A nanobody against ribosomal protein L22

The starting design is a 113-residue nanobody modelled against 50S ribosomal protein L22 from Candidatus Berkelbacteria, where it sits over a helical patch and an adjoining loop. All structures and binding outcomes here come from computer prediction, not laboratory measurement.

Target sequence: MKTINITKRYAKIAPRKIRIVGYEIKYLTIEKAQRKLFLIKKYGARILEKMLSNGINILNEKNLEKNDFVISAIRADQGPALKRHIPRSRGRTSPLKKFQSHITIELSKK

Starting nanobody: QVQLQESGGGLVQAGGSLRLSCAASGNVSSDDEFGWYRQAPGKEREFVAAILRKSETHYADSVKGRFTISRDNAKNTVYLQMNSLKPEDTAVYYCASLLKGYWGQGTQVTVSS

In silico complex, binder last:
Amino acid sequence: MKTINITKRYAKIAPRKIRIVGYEIKYLTIEKAQRKLFLIKKYGARILEKMLSNGINILNEKNLEKNDFVISAIRADQGPALKRHIPRSRGRTSPLKKFQSHITIELSKK
Amino acid sequence: QVQLQESGGGLVQAGGSLRLSCAASGNVSSDDEFGWYRQAPGKEREFVAAILRKSETHYADSVKGRFTISRDNAKNTVYLQMNSLKPEDTAVYYCASLLKGYWGQGTQVTVSS
Repeated sequence: MKTINITKRYAKIAPRKIRIVGYEIKYLTIEKAQRKLFLIKKYGARILEKMLSNGINILNEKNLEKNDFVISAIRADQGPALKRHIPRSRGRTSPLKKFQSHITIELSKK
Repeated sequence: QVQLQESGGGLVQAGGSLRLSCAASGNVSSDDEFGWYRQAPGKEREFVAAILRKSETHYADSVKGRFTISRDNAKNTVYLQMNSLKPEDTAVYYCASLLKGYWGQGTQVTVSS
């Protein structure tokens, strides 16, 4: 069985927010997944779109046909959190914790 | 590990309702994420619904407003209430332990016009 992995580390998104988009495109062909991601109005969809484009480039470099592949897995693991402070009103700040993800898309031949 | 057993499938007329159950056993907790996928003949398996910890839910656009996923953590059971069924909902429905990657064997749902 032939698989291609695409990984993005330190993506500025919580793992849960990637997973909910990932569930919607898992097991689709690359073409159907791209069309679905285009319609989803969540930041996670923009991240997964870019990662899928990289996957297509990898397949093209290997002379593999993208229509032979499906999305067999999407994993999102917790990365380091970023801590920030946001100005609120007249000298006040609020703490803000920004989560990051290490994301893997697995493409597998049908 | 985790074993999943679907039940509740069957034949129903368009416009009807059906409730699927998924009994989970083995190493399960309230933090597990569960979902339903479906596969019609000749088509890819597609996402239907997911339920995350604290009962957060997510649905495919094609089923929003008609299907409801829920869970009973005391019974380790996940439900899919399917209302206003259409012929295009005909498929084998699979329960999944989404984070752990376990699947049930599926239950057939057939919606006749």

Numbering runs sequentially along each chain, without an antibody numbering scheme. The target's Tyr23 lies at the center of the site. The binder's Phe47, Ala50 and Leu98 rest against it, Glu33 hydrogen-bonds to it, and Tyr37 hydrogen-bonds to its backbone. CDR2 covers the target's Arg16 and Ile20, while the binder's Glu33 and Leu99 meet the target's Arg19. The framework also leans on the target's Tyr27 through Tyr37, Arg45 and Trp103, and its Glu44 forms a salt bridge with the target's Lys32.

Each variant adds mutations to the incumbent, the best design so far, and is compared with it.

The first variant, L98E + L99M, replaces the CDR3 leucines touching the target's Tyr23 and Arg19, respectively. With these included, the binder is predicted to underperform the incumbent, so both are dropped. Glu98 still touches Tyr23 and forms a salt bridge with the target's Lys26, and the binder's His58 gains a hydrogen bond to the target's Glu24. However, Met99 has no steady contact and the binder's Tyr37 loses its hydrogen bond. These losses may outweigh the new polar contacts.

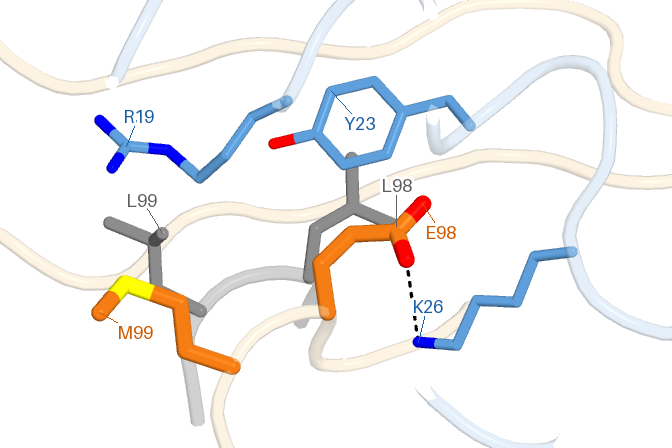
L98E + L99M, with old side chains in gray, new ones in orange and the target's Arg19, Tyr23 and Lys26 in blue. Dashes in these pictures mark polar contacts in a single prediction; the text counts only contacts that most of the models share.

Next, CDR2 receives L52F + R53P. Leu52 lies against the target's Arg16 and Ile20, while Arg53 has no steady partner. The predicted outcome is an improvement, and this becomes the incumbent. Phe52 keeps the leucine's contacts and also reaches the target's Tyr23, Pro53 grazes Arg16, and the His58 hydrogen bond to the target's Glu24 appears again. The ring may fill the site better, while proline may stiffen the loop and removes a positive charge near Arg16. Their contributions cannot be separated.

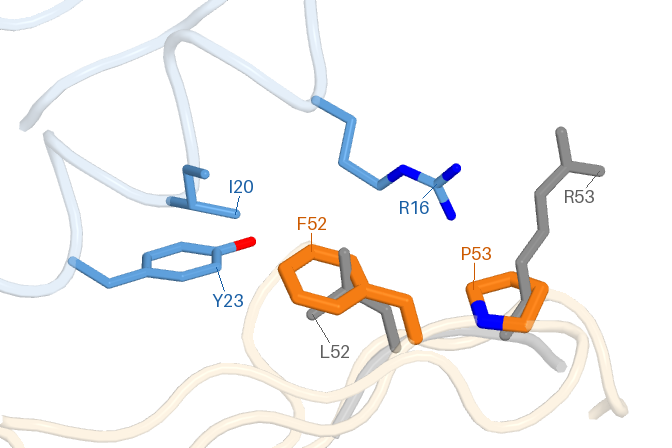
L52F + R53P beside the target's Arg16, Ile20 and Tyr23.

G101D alters a CDR3 glycine with no lasting target contact. Predicted binding after this mutation is better than the incumbent's, and it is carried forward. Asp101 forms a salt bridge with the target's Lys26. That is the likely source of the gain: it engages the lysine from a previously idle position, without giving up Leu98.

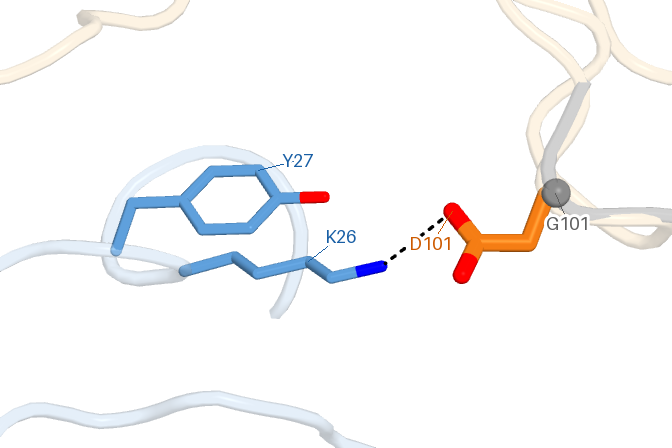
G101D beside the target's Lys26 and Tyr27.

A50G + F52L + L98S shrinks binder residues that all touch the target's Tyr23, with Phe52 also covering Arg16 and Ile20. There is reason to expect much weaker binding, and the incumbent stays. The variant cannot be placed reliably on the target. Removing so much nonpolar surface around the tyrosine is a plausible cause.

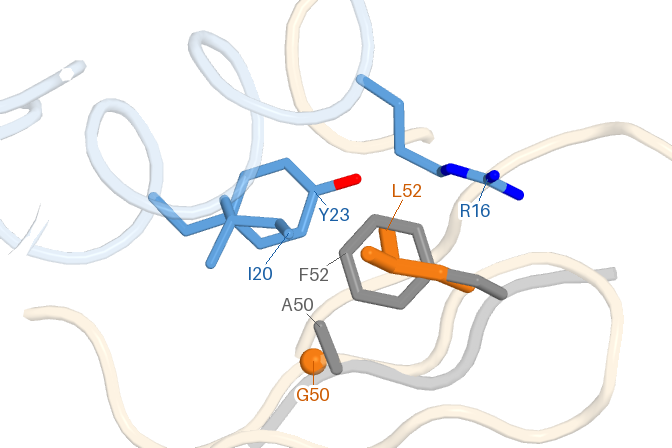
F52L and A50G beside the target's Arg16, Ile20 and Tyr23.

F52W + E56D enlarges the ring against the target's Arg16, Ile20 and Tyr23, and shortens the acid paired with Arg16. The pair is predicted to make the nanobody bind far worse, and is discarded. Trp52 touches the same residues and Asp56 keeps the salt bridge, so the contacts do not explain the decline.

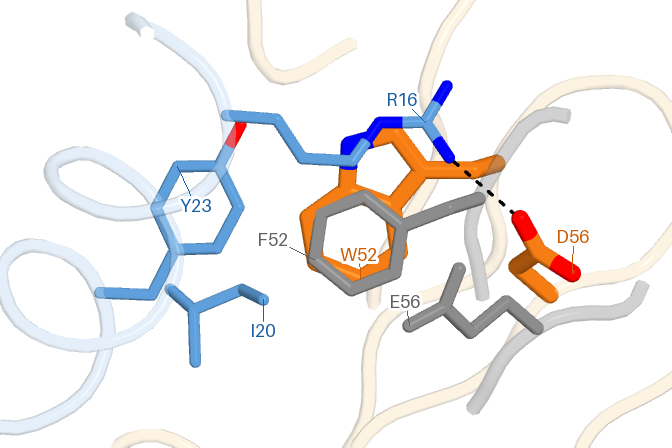
F52W + E56D beside the target's Arg16, Ile20 and Tyr23.

L98M changes only the leucine resting on the target's Tyr23. With it, the binder is expected to track the incumbent closely, and Leu98 is retained. Met98 keeps the contact, presumably because a flexible nonpolar chain of similar size can fill the same space.

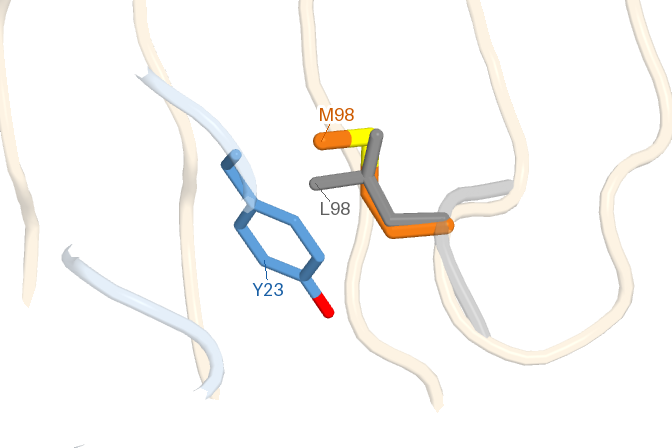
L98M beside the target's Tyr23.

The next change is H58N + L98R. His58 touches the target's Ile20 and hydrogen-bonds to Glu24, while Leu98 meets Tyr23. The computed outcome is a steep decline, leaving the incumbent in place. No dependable binding arrangement emerges. Asparagine may be too short to stand in for histidine, and arginine brings positive charge to an already basic surface.

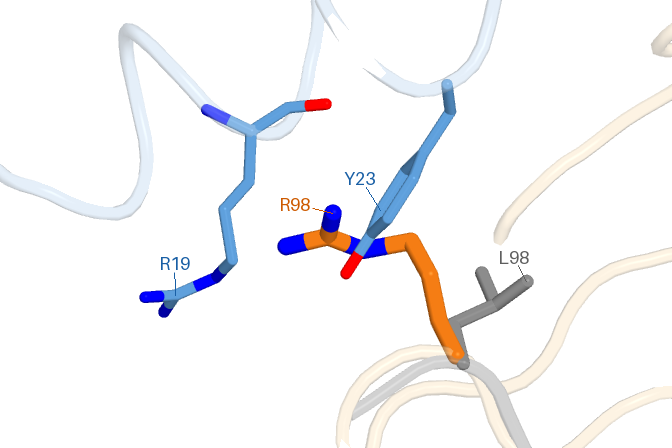
L98R near the target's Arg19 and Tyr23, with the variant laid onto the earlier design's pose.

E33W + F52I + H58A replaces the CDR1 glutamate bonded to the target's Arg19 and Tyr23, the ring spanning Arg16, Ile20 and Tyr23, and the histidine at Ile20 and Glu24. Modelled binding is far worse than the incumbent's, so nothing is kept. The variant's position on the target is uncertain. Its new side chains cannot recreate the salt bridge or the bond to Glu24, which may contribute.

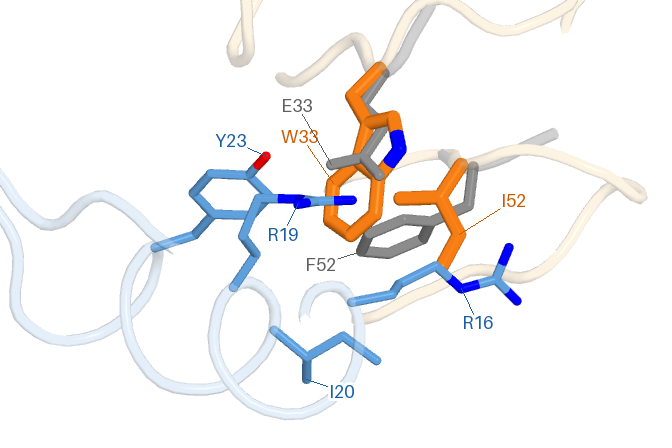
E33W and F52I near the target's Arg16, Arg19, Ile20 and Tyr23, with the variant laid onto the earlier design's pose.

F52W + L98F + L99R enlarges two binder residues bordering the target's Tyr23 and replaces the leucine against Arg19. Binding is expected to be much weaker, and the variant is set aside. Trp52 and Phe98 retain their predecessors' partners, but Arg99 finds no steady one. Repulsion from Arg19 or crowding by the larger rings could be responsible.

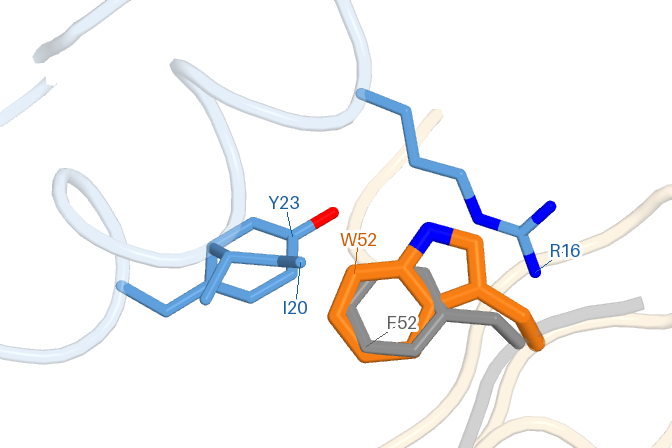
F52W beside the target's Arg16, Ile20 and Tyr23.

F52Q + P53G + L98F changes the ring over the target's Arg16, Ile20 and Tyr23, the proline grazing Arg16, and the leucine on Tyr23. The prediction is far poorer binding, so the incumbent stands. Phe98 still meets Tyr23, but Gln52 only brushes the target's Arg16, Arg19, Ile20 and Tyr23, and Gly53 loses touch. A polar side chain on a looser loop probably covers the helix poorly.

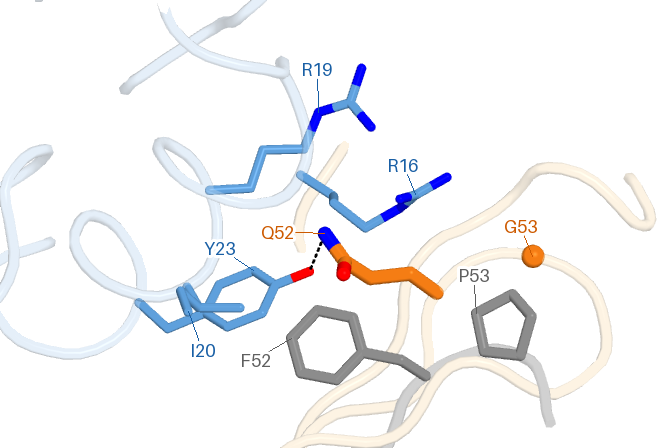
F52Q + P53G beside the target's Arg16, Arg19, Ile20 and Tyr23.

In A50F + P53M + L98I, the outgoing alanine and leucine touch the target's Tyr23, and the proline lightly meets Arg16. Carrying these mutations, the binder is predicted to fall far short of the incumbent, which remains. No trustworthy placement is found. Phenylalanine may overfill the space at position 50, though either other mutation could also be at fault.

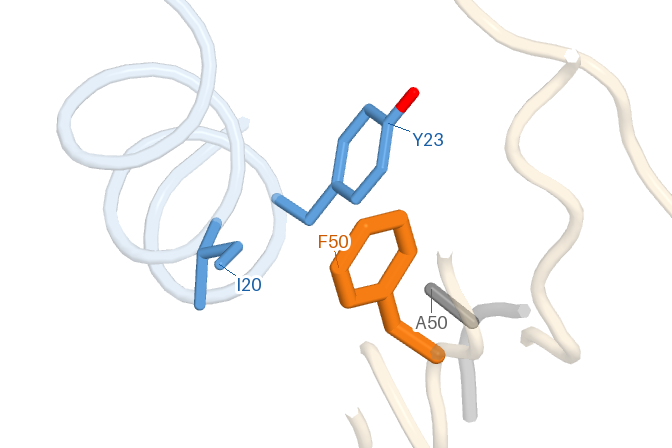
A50F beside the target's Ile20 and Tyr23.

CDR2 is then changed by A50V + K54G + S55D. Ala50 touches the target's Tyr23, whereas Lys54 and Ser55 have no steady partners. The predicted outcome is an improvement, and all three mutations join the incumbent. Val50 stays against Tyr23, Gly54 and Asp55 make no lasting contact, and the backbone of Pro53 now hydrogen-bonds to the target's Arg16. Valine may fit more snugly, glycine may let the turn adjust, and a more negative loop should suit this basic target, but none is tested alone.

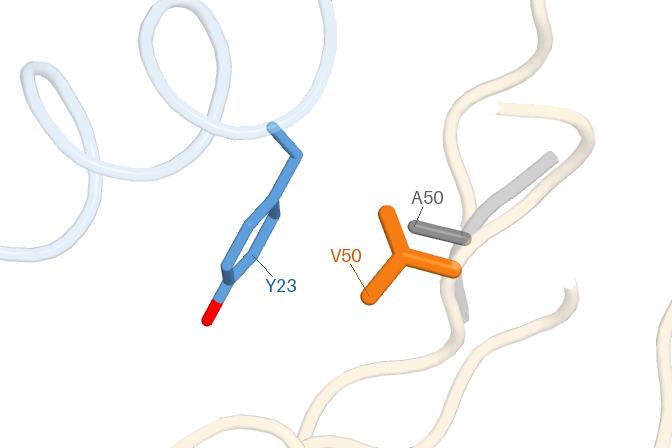
A50V beside the target's Tyr23.

L98I, on its own, swaps the leucine against the target's Tyr23 for its isomer. Predicted binding is far worse than the incumbent's, and leucine stays. Ile98 still touches Tyr23, so the contacts offer no explanation. Since methionine was tolerated earlier, branching next to the backbone may be what fits poorly here.

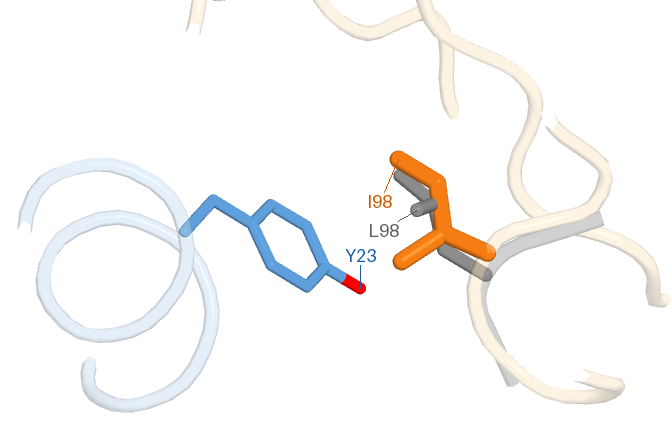
L98I beside the target's Tyr23.

V50A + P53D + L99A replaces the valine on the target's Tyr23, the proline whose backbone bonds to Arg16, and the leucine on Arg19. There is reason to expect much weaker binding, and the variant is dropped. Asp53 forms a salt bridge with Arg16 in place of the backbone bond, but both alanines merely skim Tyr23. The added charge pair apparently cannot offset thinner packing and the loss of proline.

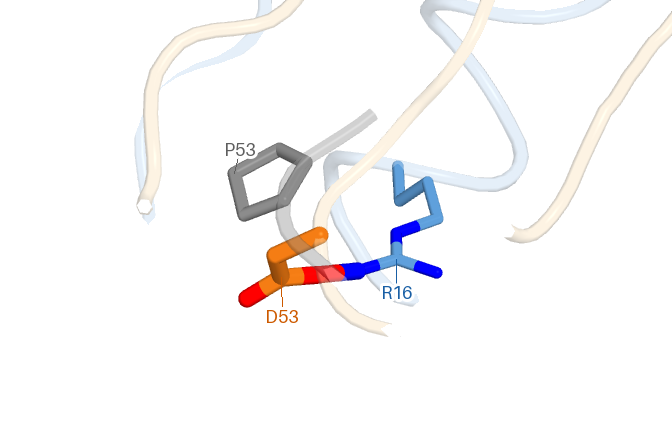
P53D beside the target's Arg16.

F52N + P53G + L99Y alters the ring on the target's Arg16, Ile20 and Tyr23, the proline bonded to Arg16, and the leucine against Arg19. These are predicted to make the nanobody bind far worse, so none is adopted. No new side chain holds a steady contact. The binder's Asp101 gains a hydrogen bond to the target's Tyr27, but its Glu33 and Arg45 stop nestling against Arg19 and Tyr27, respectively. Such scattered changes suggest that the binder has shifted.

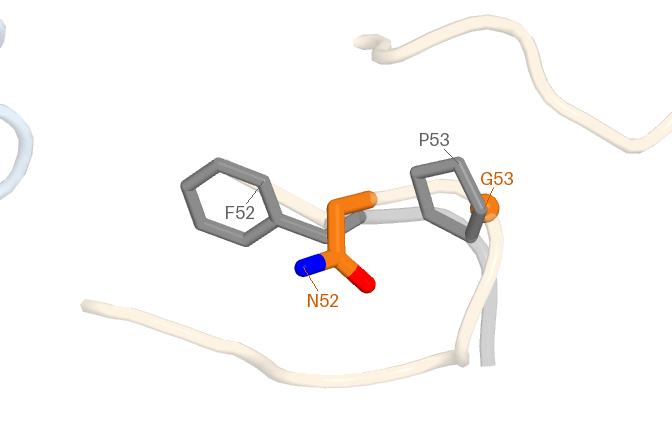
F52N + P53G, with the old binder laid onto the new pose and no target residue close enough to draw.

E33G + F52I + P53T removes the glutamate bonded to the target's Arg19 and Tyr23, along with the ring and proline that meet Arg16. With this set, the binder is expected to underperform by a wide margin, and the incumbent holds. Its placement is unreliable, perhaps because the CDR1 salt bridge and the CDR2 fit are disturbed together.

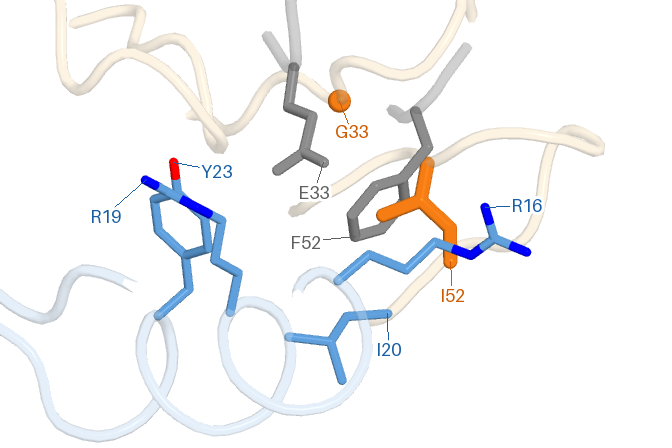
F52I and E33G beside the target's Arg16, Arg19, Ile20 and Tyr23.

Another change, F52W + E56Y, replaces the ring over the target's Arg16, Ile20 and Tyr23 and the glutamate paired with Arg16. The modelled outcome is a large decline, and the pair is rejected. No convincing complex results. Tyrosine cannot supply the salt bridge, and every variant with Trp52 has fared badly, hinting that it is too bulky, though it never appears alone.

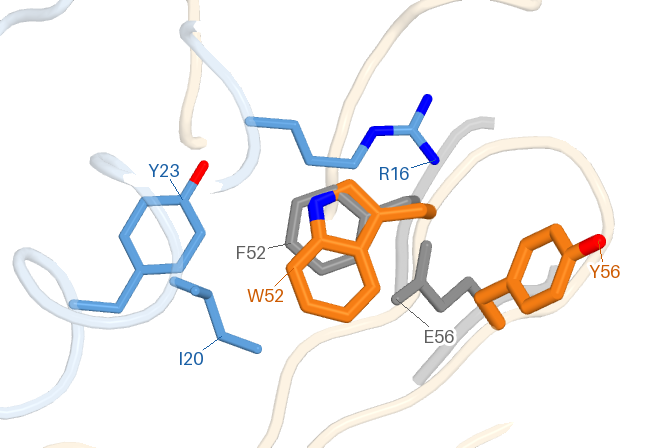
F52W + E56Y beside the target's Arg16, Ile20 and Tyr23.

The best design overall carries A50V + L52F + R53P + K54G + S55D + G101D. It is predicted to bind far better than the start, with a confidently modelled interface.

Final nanobody: QVQLQESGGGLVQAGGSLRLSCAASGNVSSDDEFGWYRQAPGKEREFVAVIFPGDETHYADSVKGRFTISRDNAKNTVYLQMNSLKPEDTAVYYCASLLKDYWGQGTQVTVSS

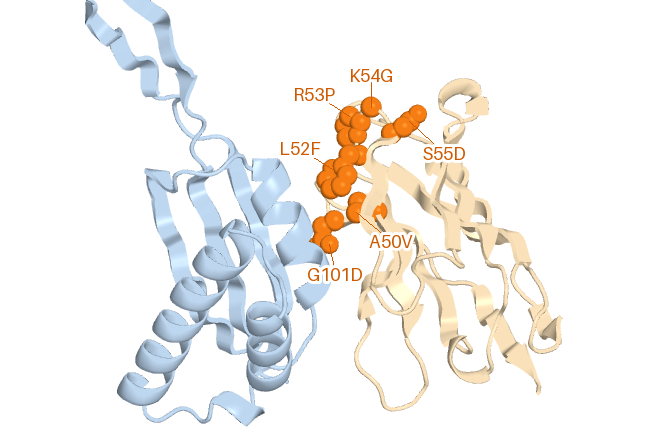
The final complex, with the target in pale blue, the binder in pale orange and side chains that differ from the start as orange spheres.

The predictions favor close-fitting nonpolar side chains around the target's Tyr23: valine at binder position 50, phenylalanine at 52, and leucine at 98, where methionine appears comparable. They also favor acids facing the target's basic residues, with binder Glu33 at Arg19, Glu56 at Arg16 and Asp101 at Lys26. Pro53, followed by Gly54 and Asp55, accompanies a backbone bond to the target's Arg16, while the binder's His58 serves Ile20 and Glu24 and its Leu99 covers Arg19. The framework contacts with the target's Tyr23, Glu24, Tyr27 and Lys32 persist, though their residues are never mutated.

The predictions argue against isoleucine at 98 and, less directly, against tryptophan or polar residues at 52, arginine at 98 or 99, and trading nonpolar contacts for a salt bridge. Only G101D, L98M and L98I are tested singly, so the other preferences remain inferences from combined mutations.